# Reading an antibody's grip on a bacterial acetyltransferase, one variant at a time

The surface in question is a patch of two neighbouring helices and the loop leading into the first. It belongs to an N-acetyltransferase family protein from Bacillaceae, and the binder covering it is an antibody Fv, a VH and VL pair. The structures here are computed models, and the binding effects, however plausible, are predictions rather than measurements.

Target sequence: MSVYVSQKSNGKGIGSTLLQHLIEVSEKNGYWMLQGGIFPENTRSLLLHKKCGFREVGRRERIGKMDGVWRDTILVERRSSKVGIT

Starting binder: VH: QVQLKESGPGLVAPSQSLSITCTVSGFLLTRAIVNWIRQPPGKGLEWLGMIFRLGTTLYNSALKSRLSITKDNSKSQVFLKMNSLQTDDTARYYCARIDGKTPSGDAIEYWGQGTLVTVSA VL: DIQMTQTTSSLSASLGDRVTISCRASHDVYDDFNWYQQKPDGTLKLLIYYADNLHSGVPSRFSGSGSGTDYSLTISNLEQEDVATYFCQQHLDVTLTFGGGTKLEIK

Predicted starting complex, target first:
């Protein structure tokens, strides 16, 4: 059971506490996997997710077109150590 | 009005356990993140850990093996337990709230007054 | 862990002065950075959040600035009630860390 969450590439988006709260909610609801797409230039969000236990899975090249520009995303994911063990 | 108040033992002998209760009012613990922070006399602030809205805890890794944070939402109380006390655990202990909402996001908006705990033989 | 350094541990100034307190983070904290005031009686309150946003009820003579690893708290027109110790704090990492504090005194 997994949930995909999209992150903004600019501005002050999600903070570390809110991301940890999302992790808490996902585990309490029985989800063992969180996934997200982060624009490569959003270095703050990439670092913040890494510090919250996400790993970079890969770069998805030109996966969507936005405002006339094809955009890459970095796929990140977190496998719960508490849910889906057995 | 938001308030947090710590209640602790005052004096504790070495090797024993510390239990401090944080009693809150003006908000629901189901909607807040509560931190524990301590300050040894004449020194700076040290974060101990936090308890999230649904009860998940995070701890300072240096102290993790000795700490337990729990809460009772219906009593509006958060509890800190610390085992195996030593004299360098003497400090003023604070509970403090993060509500997690923007624009104040991850900032600690409200602090208790703190309670002094002295670890002495 | 992200280390927060306040190299000035104490500072003396006169009433009405403009005072600047500095803090350096060991890593870029992307403005996830707060300032707190601790009065002599030990009470703490939030002053500045997200590097430069004034918390509700804080006098406008307080302001924050900086980015990356270097941040500052400025107090213009210093008043007696500003006698306190000031702590910086990062919140990029959920493992919260504070600077060592800067004690401000009036000459």
């Amino acid at each position: 059971m997994s949930v995909y969450v999209s992150q903004k590439s600019n501005g002050k988006g999600i903070g570390s506490t809110l991301l940890q709260h999302l992790i808490e909610v996902s585990e309490k609801n029985g989800y063992w996997m969180l996934q997200g797409g982060i624009f490569p230039e959003n270095t703050r969000s990439l670092l913040l997710h890494k510090k919250c236990g996400f790993r970079e899975v890969g770069r998805r090249e030109r996966i969507g077109k936005m405002d006339g520009v094809w955009r890459d995303t970095i796929l990140v994911e977190r496998r719960s150590s508490k849910v889906g063990i057995t | 009005q938001v308030q947090l108040k710590e209640s602790g033992p005052g004096l504790v002998a070495p090797s024993q356990s510390l239990s401090i209760t944080c009693t809150v009012s003006g908000f629901l613990l189901t909607r807040a993140i509560v931190n524990w922070i301590r300050q040894p006399p004449g020194k700076g602030l040290e974060w101990l850990g936090m308890i999230f809205r649904l009860g998940t805890t995070l701890y300072n890794s240096a102290l993790k093996s000795r700490l337990s944070i729990t809460k009772d939402n219906s009593k509006s109380q958060v509890f800190l337990k610390m085992n195996s006390l030593q004299t360098d655990d003497t400090a003023r202990y604070y509970c403090a709230r993060i509500d997690g909402k923007t624009p104040s996001g991850d900032a600690i908006e409200y602090w208790g007054q703190g309670t002094l705990v002295t670890v002495s033989a | 862990d992200i280390q927060m350094t306040q190299t000035t541990s104490s500072l003396s100034a006169s009433l009405g002065d403009r005072v600047t307190i500095s803090c350096r983070a060991s890593h870029d904290v992307y403005d996830d950075f707060n300032w707190y005031q601790q009065k002599p009686d030990g009470t703490l309150k939030l002053l500045i959040y997200y590097a430069d946003n004034l918390h509700s009820g804080v006098p406008s003579r307080f302001s924050g600035s900086g980015s990356g690893t270097d941040y500052s708290l400025t107090i213009s027109n210093l008043e007696q009630e500003d006698v306190a110790t000031y702590f910086c704090q990062q919140h990029l990492d959920v493992t919260l860390t504070f600077g060592g504090g800067t004690k401000l005194e009036i000459k």

Residues are numbered sequentially along each chain. In the starting model, VH lies mostly over the target's first helix. Its CDR-H2 residue Phe52 packs against Thr17, Gln20 and His21, while Leu54 and Thr56 gather around Glu24. Asp106 in CDR-H3 hydrogen-bonds to Ser16 and Thr17. VL reaches the second helix, where Asp32 forms a salt bridge with Arg44 and Asp93 one with Lys51. The patch is therefore rich in positive charge, with Glu24 as an acidic exception.

Each variant below is compared with the parent, meaning the best design so far. Its mutations are kept only if it becomes the new parent.

## 1. VL Tyr30→Ile with VL His91→Tyr

How do Tyr30→Ile and His91→Tyr, both in VL, alter the way the binder recognises the target? Recognition is predicted to worsen by a large margin, so the starting design remains the parent. Tyr30, in CDR-L1, packs on the target's Arg44, and His91, in CDR-L3, offers a backbone hydrogen bond to Ser16. The variant's modelled pose is too uncertain to show what replaces those contacts. Isoleucine does lack tyrosine's aromatic ring, which may matter beside a charged arginine, but the two mutations can't be separated.

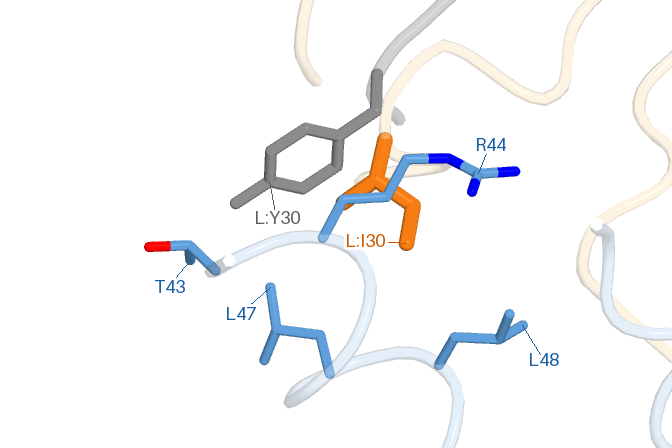
VL Tyr30→Ile near target residues Thr43, Arg44, Leu47 and Leu48, with the old side chain in gray, the new one in orange and the target's residues in blue. Here and below, any dashes link polar atoms that lie close in one sampled model; the text goes by what most predictions agree on, which may be fewer bonds.

## 2. VH Ile98→Val with VL Tyr30→Ser

What is the expected affinity change for the variant carrying VH Ile98→Val and VL Tyr30→Ser? A decrease, and the parent stays as it was. Ile98, in CDR-H3, only grazes the target's Thr17, whereas Tyr30 packs on Arg44. Serine is small and has no ring to lay against that arginine, so a weaker VL contact is a reasonable inference. The model gives no trustworthy pose for the variant, though, and the valine may contribute too.

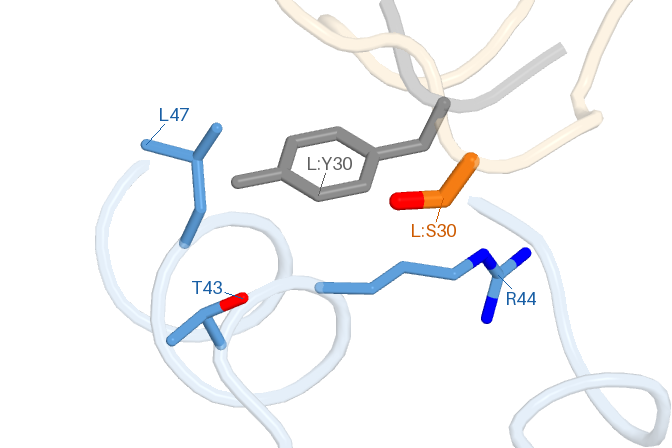
VL Tyr30→Ser near target residues Thr43, Arg44 and Leu47.

## 3. VH Ile33→Val with VL Leu96→Arg

If the binder carried Ile33→Val in VH and Leu96→Arg in VL, would its binding to the target get stronger? Yes, much stronger by prediction, and both mutations enter the parent. In CDR-H1, residue 33 touches Thr17 only lightly before and after. The clearer change is in CDR-L3: Leu96 has no steady target contact, while Arg96 hydrogen-bonds to Ser16 and Thr17. A polar, charged side chain suits those two hydroxyl-bearing residues better than a greasy one, which probably helps. The gain comes despite the loss of His91's backbone hydrogen bond to Ser16.

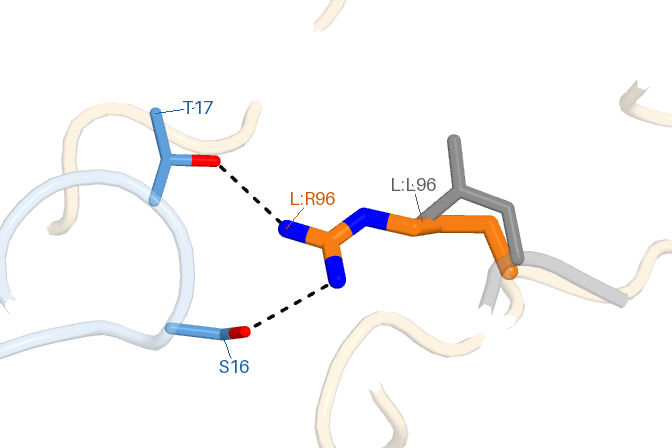
VL Leu96→Arg near target residues Ser16 and Thr17.

## 4. VH Gly100→Ile and Lys101→Ala with VL Val94→Leu

Up, down, or flat: predicted binding after Gly100→Ile and Lys101→Ala in VH plus Val94→Leu in VL? Up, and all three mutations join the parent. Gly100, in CDR-H3, makes no steady contact with the target; Ile100 packs on Thr17 and His21. Residue 101 stays clear of the target either way, and residue 94 in CDR-L3 has only light contacts before and after. The likeliest contributor is the added bulk at position 100, where glycine had no side chain to offer, but no variant tests it alone.

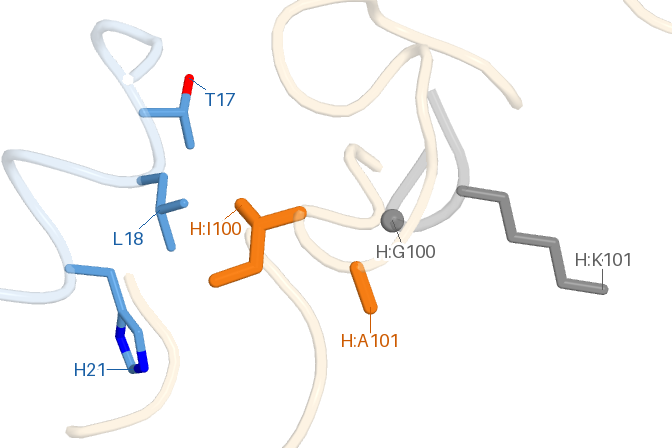
VH Gly100→Ile and Lys101→Ala near target residues Thr17, Leu18 and His21.

## 5. VH Phe52→Tyr with VL Arg96→Gln

Classify the predicted effect of VH Phe52→Tyr and VL Arg96→Gln on binding to the target as increased, decreased, or unchanged. Decreased, and by a lot, so the parent keeps Phe52 and Arg96. Tyr52 still packs on Thr17 and Gln20 but loses His21. Gln96 makes no steady contact, where Arg96 had hydrogen-bonded to Ser16 and Thr17. Glutamine is shorter and uncharged, which may explain why it fails to replace the arginine, although the tyrosine could share the blame.

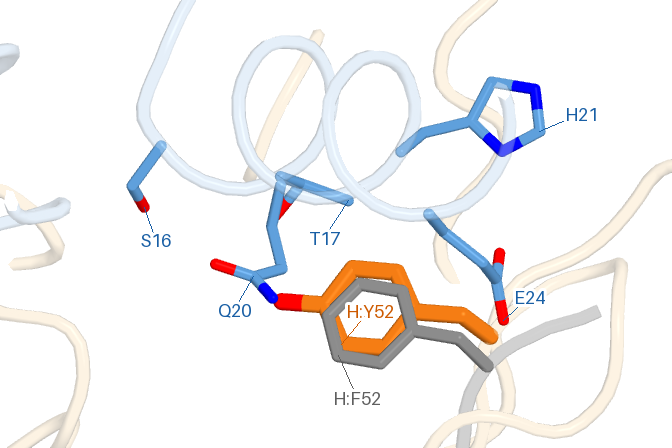
VH Phe52→Tyr near target residues Ser16, Thr17, Gln20, His21 and Glu24.

## 6. VH Leu54→Tyr with VH Ile100→Ser

I'm sorry to bother you, but could you say whether Leu54→Tyr together with Ile100→Ser, both in VH, is a favourable change for binding the target? Unfavourable, according to the prediction, and the parent is unchanged. In CDR-H2, Tyr54 keeps the whole set of Leu54 contacts: the backbone hydrogen bond to Glu24 and the packing on Glu24, Val25 and Lys28. Ser100 is different, merely brushing Thr17 and Leu18 where Ile100 had packed on Thr17 and His21. Serine's small, polar side chain offers less to pack with, a plausible part of the loss.

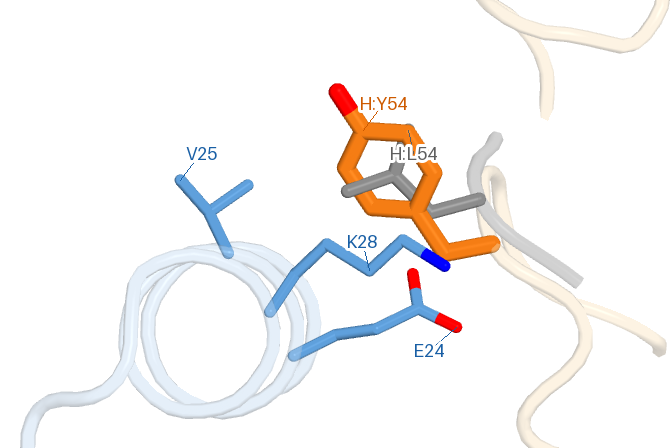
VH Leu54→Tyr near target residues Glu24, Val25 and Lys28.

## 7. VH Phe52→Gln with VH Thr56→Leu

How do Phe52→Gln and Thr56→Leu, both in VH, alter the way the binder recognises the target? Recognition is predicted to be about the same, and the parent stays in place. Gln52 gives up packing on Thr17 and His21, but its side chain hydrogen-bonds to the backbone of Thr17 and it packs on Gln20 and Glu24. Leu56 loses the threonine side chain's hydrogen bond to Glu24, keeps the backbone one, and adds packing on Gln20. It looks like an exchange of polar and greasy contacts that roughly balances.

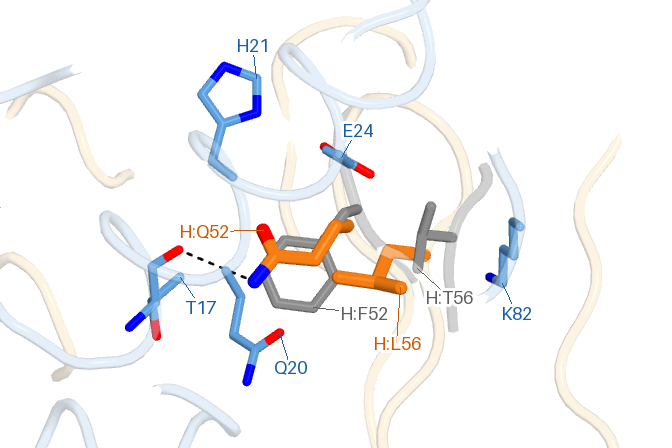
VH Phe52→Gln and Thr56→Leu near target residues Thr17, Gln20, His21, Glu24 and Lys82.

## 8. VL Asn53→Arg, Leu92→Ser and Leu94→Phe

What is the expected affinity change for the VL variant with Asn53→Arg, Leu92→Ser and Leu94→Phe? A decrease, leaving the parent as it was. Residue 53, in CDR-L2, has no steady target contact in either form. In CDR-L3, Phe94 packs on Lys51 and Cys52, more than Leu94 managed. Ser92, however, only skims Leu48 and Lys51, where Leu92 had packed on Lys51. Losing that greasy bulk may outweigh what the phenylalanine adds, though the three mutations were not tested apart.

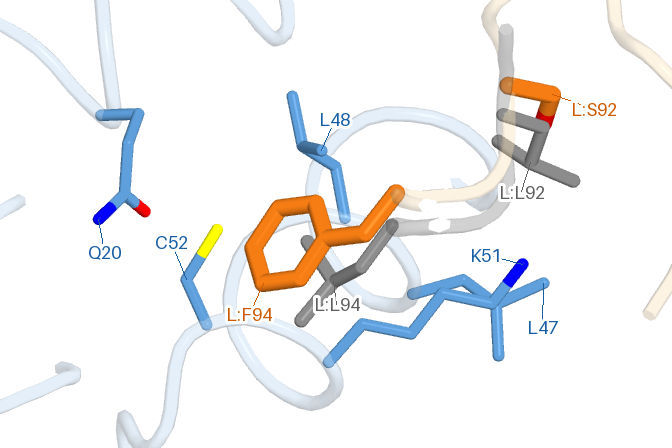
VL Leu92→Ser and Leu94→Phe near target residues Gln20, Leu47, Leu48, Lys51 and Cys52.

## 9. VH Leu54→Met with VL Tyr30→Asn

If the binder carried VH Leu54→Met and VL Tyr30→Asn, would its binding to the target get stronger? No, it is predicted to weaken considerably, and neither mutation is kept. Met54 retains every listed contact of Leu54 with Glu24, Val25 and Lys28. Asn30 still packs on Arg44 but no longer on Leu47, and VH Phe52 lets go of His21. Asparagine is smaller than tyrosine and has no aromatic ring, a possible source of the trouble. The contacts alone don't account for so large a drop.

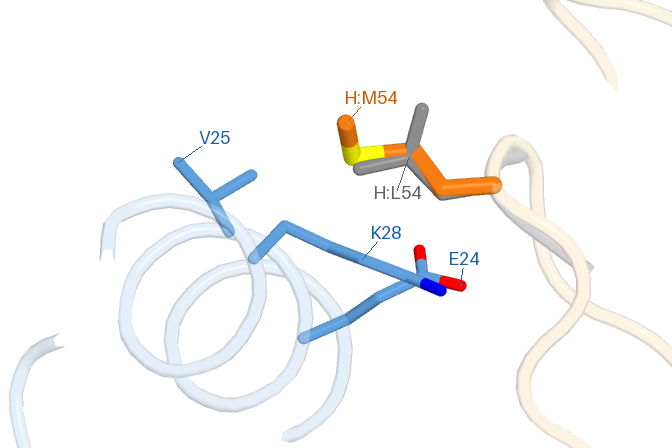
VH Leu54→Met near target residues Glu24, Val25 and Lys28.

## 10. VL Leu92→Arg with VL Leu94→Val

Up, down, or flat: predicted binding after Leu92→Arg and Leu94→Val in VL? Down, steeply, so the parent holds. Leu92 packs on the target's Lys51, and a positively charged arginine there would face a like charge, with Arg44 also in the neighbourhood. That repulsion is a sensible suspicion and no more, since the model has no reliable pose for this variant. Val94 simply restores the starting residue, but its share of the loss isn't isolated.

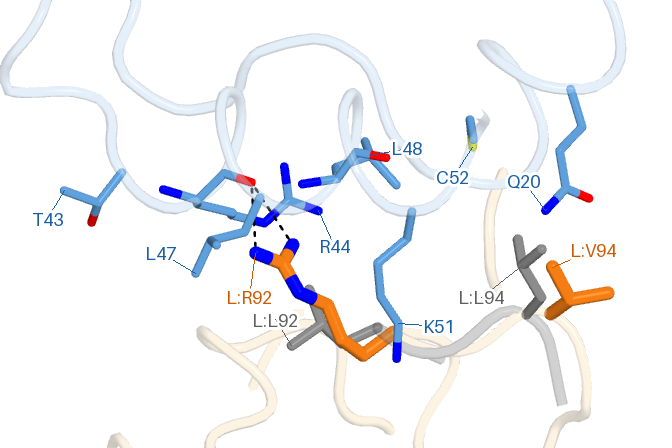
VL Leu92→Arg and Leu94→Val near target residues Gln20, Thr43, Arg44, Leu47, Leu48, Lys51 and Cys52.

## 11. VH Leu54→His and Ile100→Tyr with VL Leu92→Val

Classify the predicted effect of Leu54→His and Ile100→Tyr in VH, plus Leu92→Val in VL, on binding to the target as increased, decreased, or unchanged. Decreased, again by a large margin, and the parent is untouched. All three positions pack on the target in the parent: Leu54 on Glu24, Val25 and Lys28, Ile100 on Thr17 and His21, and Leu92 on Lys51. Tyrosine is much larger than isoleucine and may not fit at position 100. With no dependable pose, nothing shows which mutation does the damage.

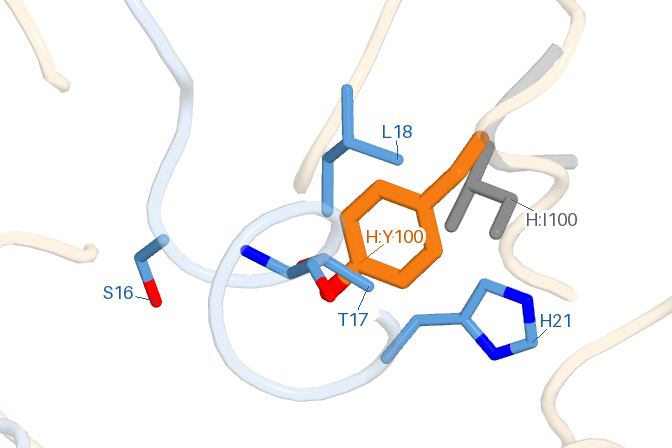
VH Ile100→Tyr laid onto the earlier design's pose, near target residues Ser16, Thr17, Leu18 and His21.

## 12. VH Val33→Asp with VH Ile98→Leu

I'm sorry to bother you, but could you say whether Val33→Asp with Ile98→Leu, both in VH, is a favourable change for binding the target? The prediction says strongly unfavourable, and the parent keeps Val33 and Ile98. Val33 packs on Thr17, while Asp33 barely meets it. Leu98 does pack on Thr17, yet the backbone hydrogen bond from Leu54 to Glu24 disappears, as does the VL Leu92 packing on Lys51. Putting a charged side chain where a greasy one had packed is a likely cost.

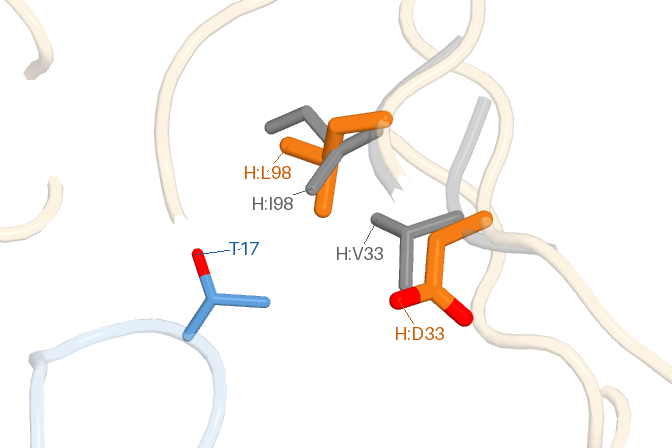
VH Val33→Asp and Ile98→Leu near target residue Thr17.

## 13. VH Ile100→Glu with VL Leu92→Ile and Arg96→Glu

How do VH Ile100→Glu and VL Leu92→Ile and Arg96→Glu alter the way the binder recognises the target? Recognition is predicted to worsen sharply, and the parent carries on. Glu100 packs on Thr17 and Leu18 but loses His21. Ile92 shifts its packing from Lys51 to Arg44. Glu96 makes no steady contact, so the hydrogen bonds from Arg96 to Ser16 and Thr17 vanish. That last loss, from a change that also reverses the charge, probably matters, but three mutations moved together.

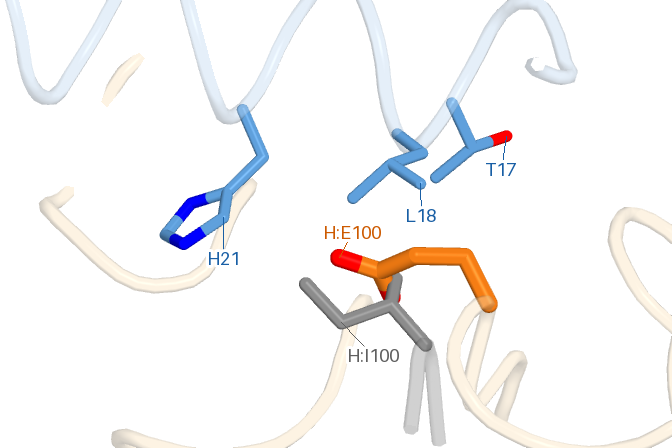
VH Ile100→Glu near target residues Thr17, Leu18 and His21.

## 14. VL Val29→Ile with VL Tyr30→Phe

What is the expected affinity change for the VL variant with Val29→Ile and Tyr30→Phe? None to speak of, so the parent is retained. Residue 29 has no steady target contact as valine or isoleucine. Phe30 keeps the packing on Arg44, although it drops Leu47. Phenylalanine is tyrosine without the hydroxyl, so the aromatic ring seems to be the part that counts at this position.

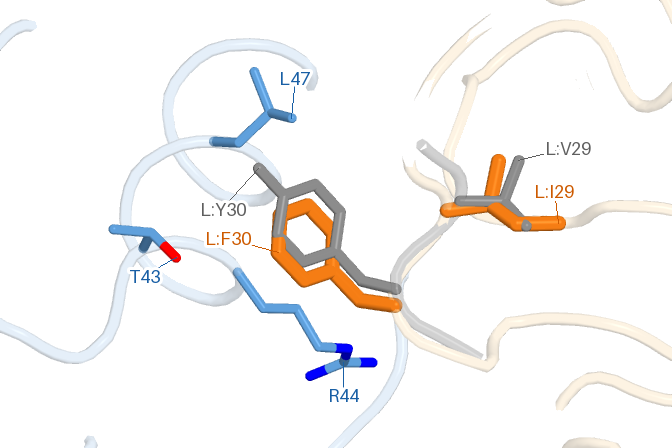
VL Val29→Ile and Tyr30→Phe near target residues Thr43, Arg44 and Leu47.

## 15. VL Tyr30→Lys with VL Leu94→Tyr

If the binder carried Tyr30→Lys and Leu94→Tyr in VL, would its binding to the target get stronger? No, the model expects it to become much weaker, and the parent stands. Lys30 still packs on Arg44 but leaves Leu47. Tyr94 keeps only a faint touch on Gln20, and Arg96 loses its hydrogen bond to Ser16. Lysine and Arg44 are both positively charged, so repulsion is a fair inference, with the tyrosine's part unresolved.

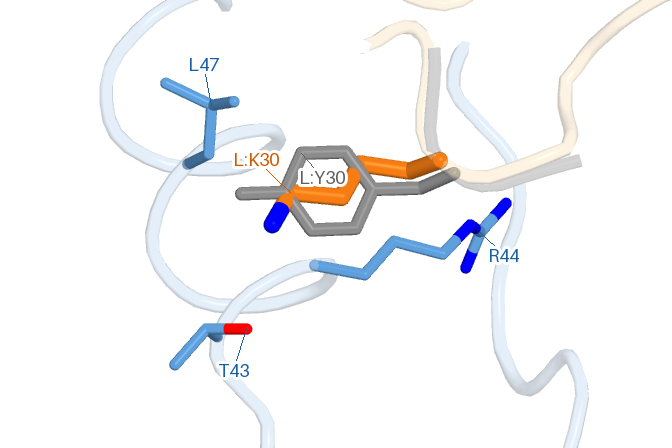
VL Tyr30→Lys near target residues Thr43, Arg44 and Leu47.

## 16. VH Thr56→Arg with VH Asp106→Asn

Up, down, or flat: predicted binding after Thr56→Arg and Asp106→Asn in VH? Flat, and the parent is kept. Arg56 hydrogen-bonds to Gln20, packs on Gln20, Ile23 and Glu24, and preserves the backbone hydrogen bond to Glu24. It also comes close to Arg78 and Lys82, which share its positive charge. Asn106 still hydrogen-bonds to Thr17 but loses Ser16 and the packing on Gly15. New contacts offset by like charges and lost ones would fit a flat result.

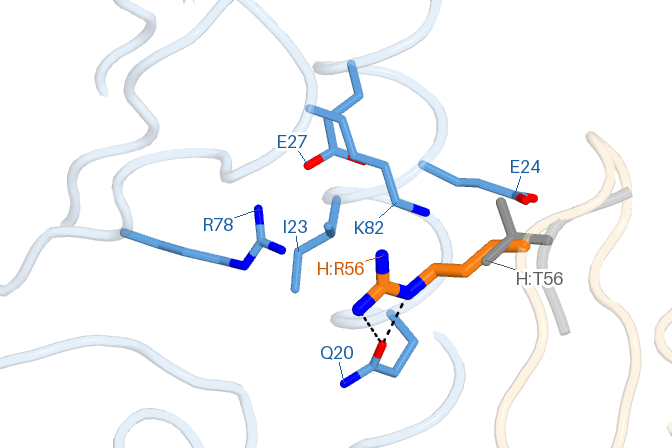
VH Thr56→Arg near target residues Gln20, Ile23, Glu24, Glu27, Arg78 and Lys82.

## 17. VH Arg53→Pro with VH Ile108→Met

Classify the predicted effect of Arg53→Pro and Ile108→Met, both in VH, on binding to the target as increased, decreased, or unchanged. Increased, and both mutations enter the parent. Pro53, in CDR-H2, packs on His21 just as Arg53 did, and residue 108 in CDR-H3 has no steady target contact before or after. Around them, Phe52 gains packing on Glu24 and Leu58 on Gln20, while Gly55 loses its backbone hydrogen bond to Glu24. These modest shifts don't clearly explain the gain.

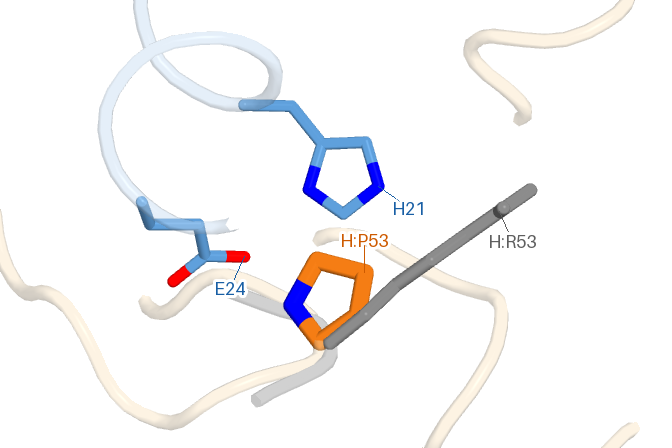
VH Arg53→Pro near target residues His21 and Glu24.

## The best design

The last parent is the overall best, predicted to bind far better than the start. It carries Ile33→Val, Arg53→Pro, Gly100→Ile, Lys101→Ala and Ile108→Met in VH, and Val94→Leu and Leu96→Arg in VL.

Final binder: VH: QVQLKESGPGLVAPSQSLSITCTVSGFLLTRAVVNWIRQPPGKGLEWLGMIFPLGTTLYNSALKSRLSITKDNSKSQVFLKMNSLQTDDTARYYCARIDIATPSGDAMEYWGQGTLVTVSA VL: DIQMTQTTSSLSASLGDRVTISCRASHDVYDDFNWYQQKPDGTLKLLIYYADNLHSGVPSRFSGSGSGTDYSLTISNLEQEDVATYFCQQHLDLTRTFGGGTKLEIK

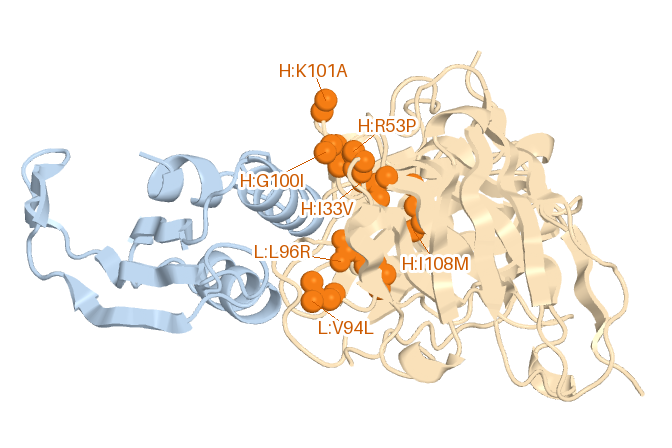
The whole final complex, with the target in pale blue, the binder in pale orange and the side chains that differ from the start as orange spheres.

## What this target wants from a binder

The predictions favor a VH that lays mostly greasy side chains along the first helix. Position 100 does best with a mid-sized greasy residue: isoleucine arrived with a gain, while serine, tyrosine and glutamate all appeared in losing variants. Leu54 is worth keeping beside Glu24, Val25 and Lys28, since tyrosine, methionine and histidine each came with a loss, even where the contacts survived. Position 33 favors valine over aspartate. Positions 52, 56 and 106 look more forgiving, as paired changes to glutamine and leucine, or to arginine and asparagine, left binding level.

On VL, position 96 wants arginine to reach Ser16 and Thr17; glutamine and glutamate lost those bonds. Position 30 wants an aromatic ring against Arg44, with or without the hydroxyl. Leu92 is best left alone, and Asp32 and Asp93, never mutated here, pair sensibly with Arg44 and Lys51.

What to avoid is extra positive charge facing Arg44 and Lys51, and small or charged replacements where greasy side chains pack. Nearly all these mutations were tried in company, so each lesson is a strong hint to test singly, not a settled rule.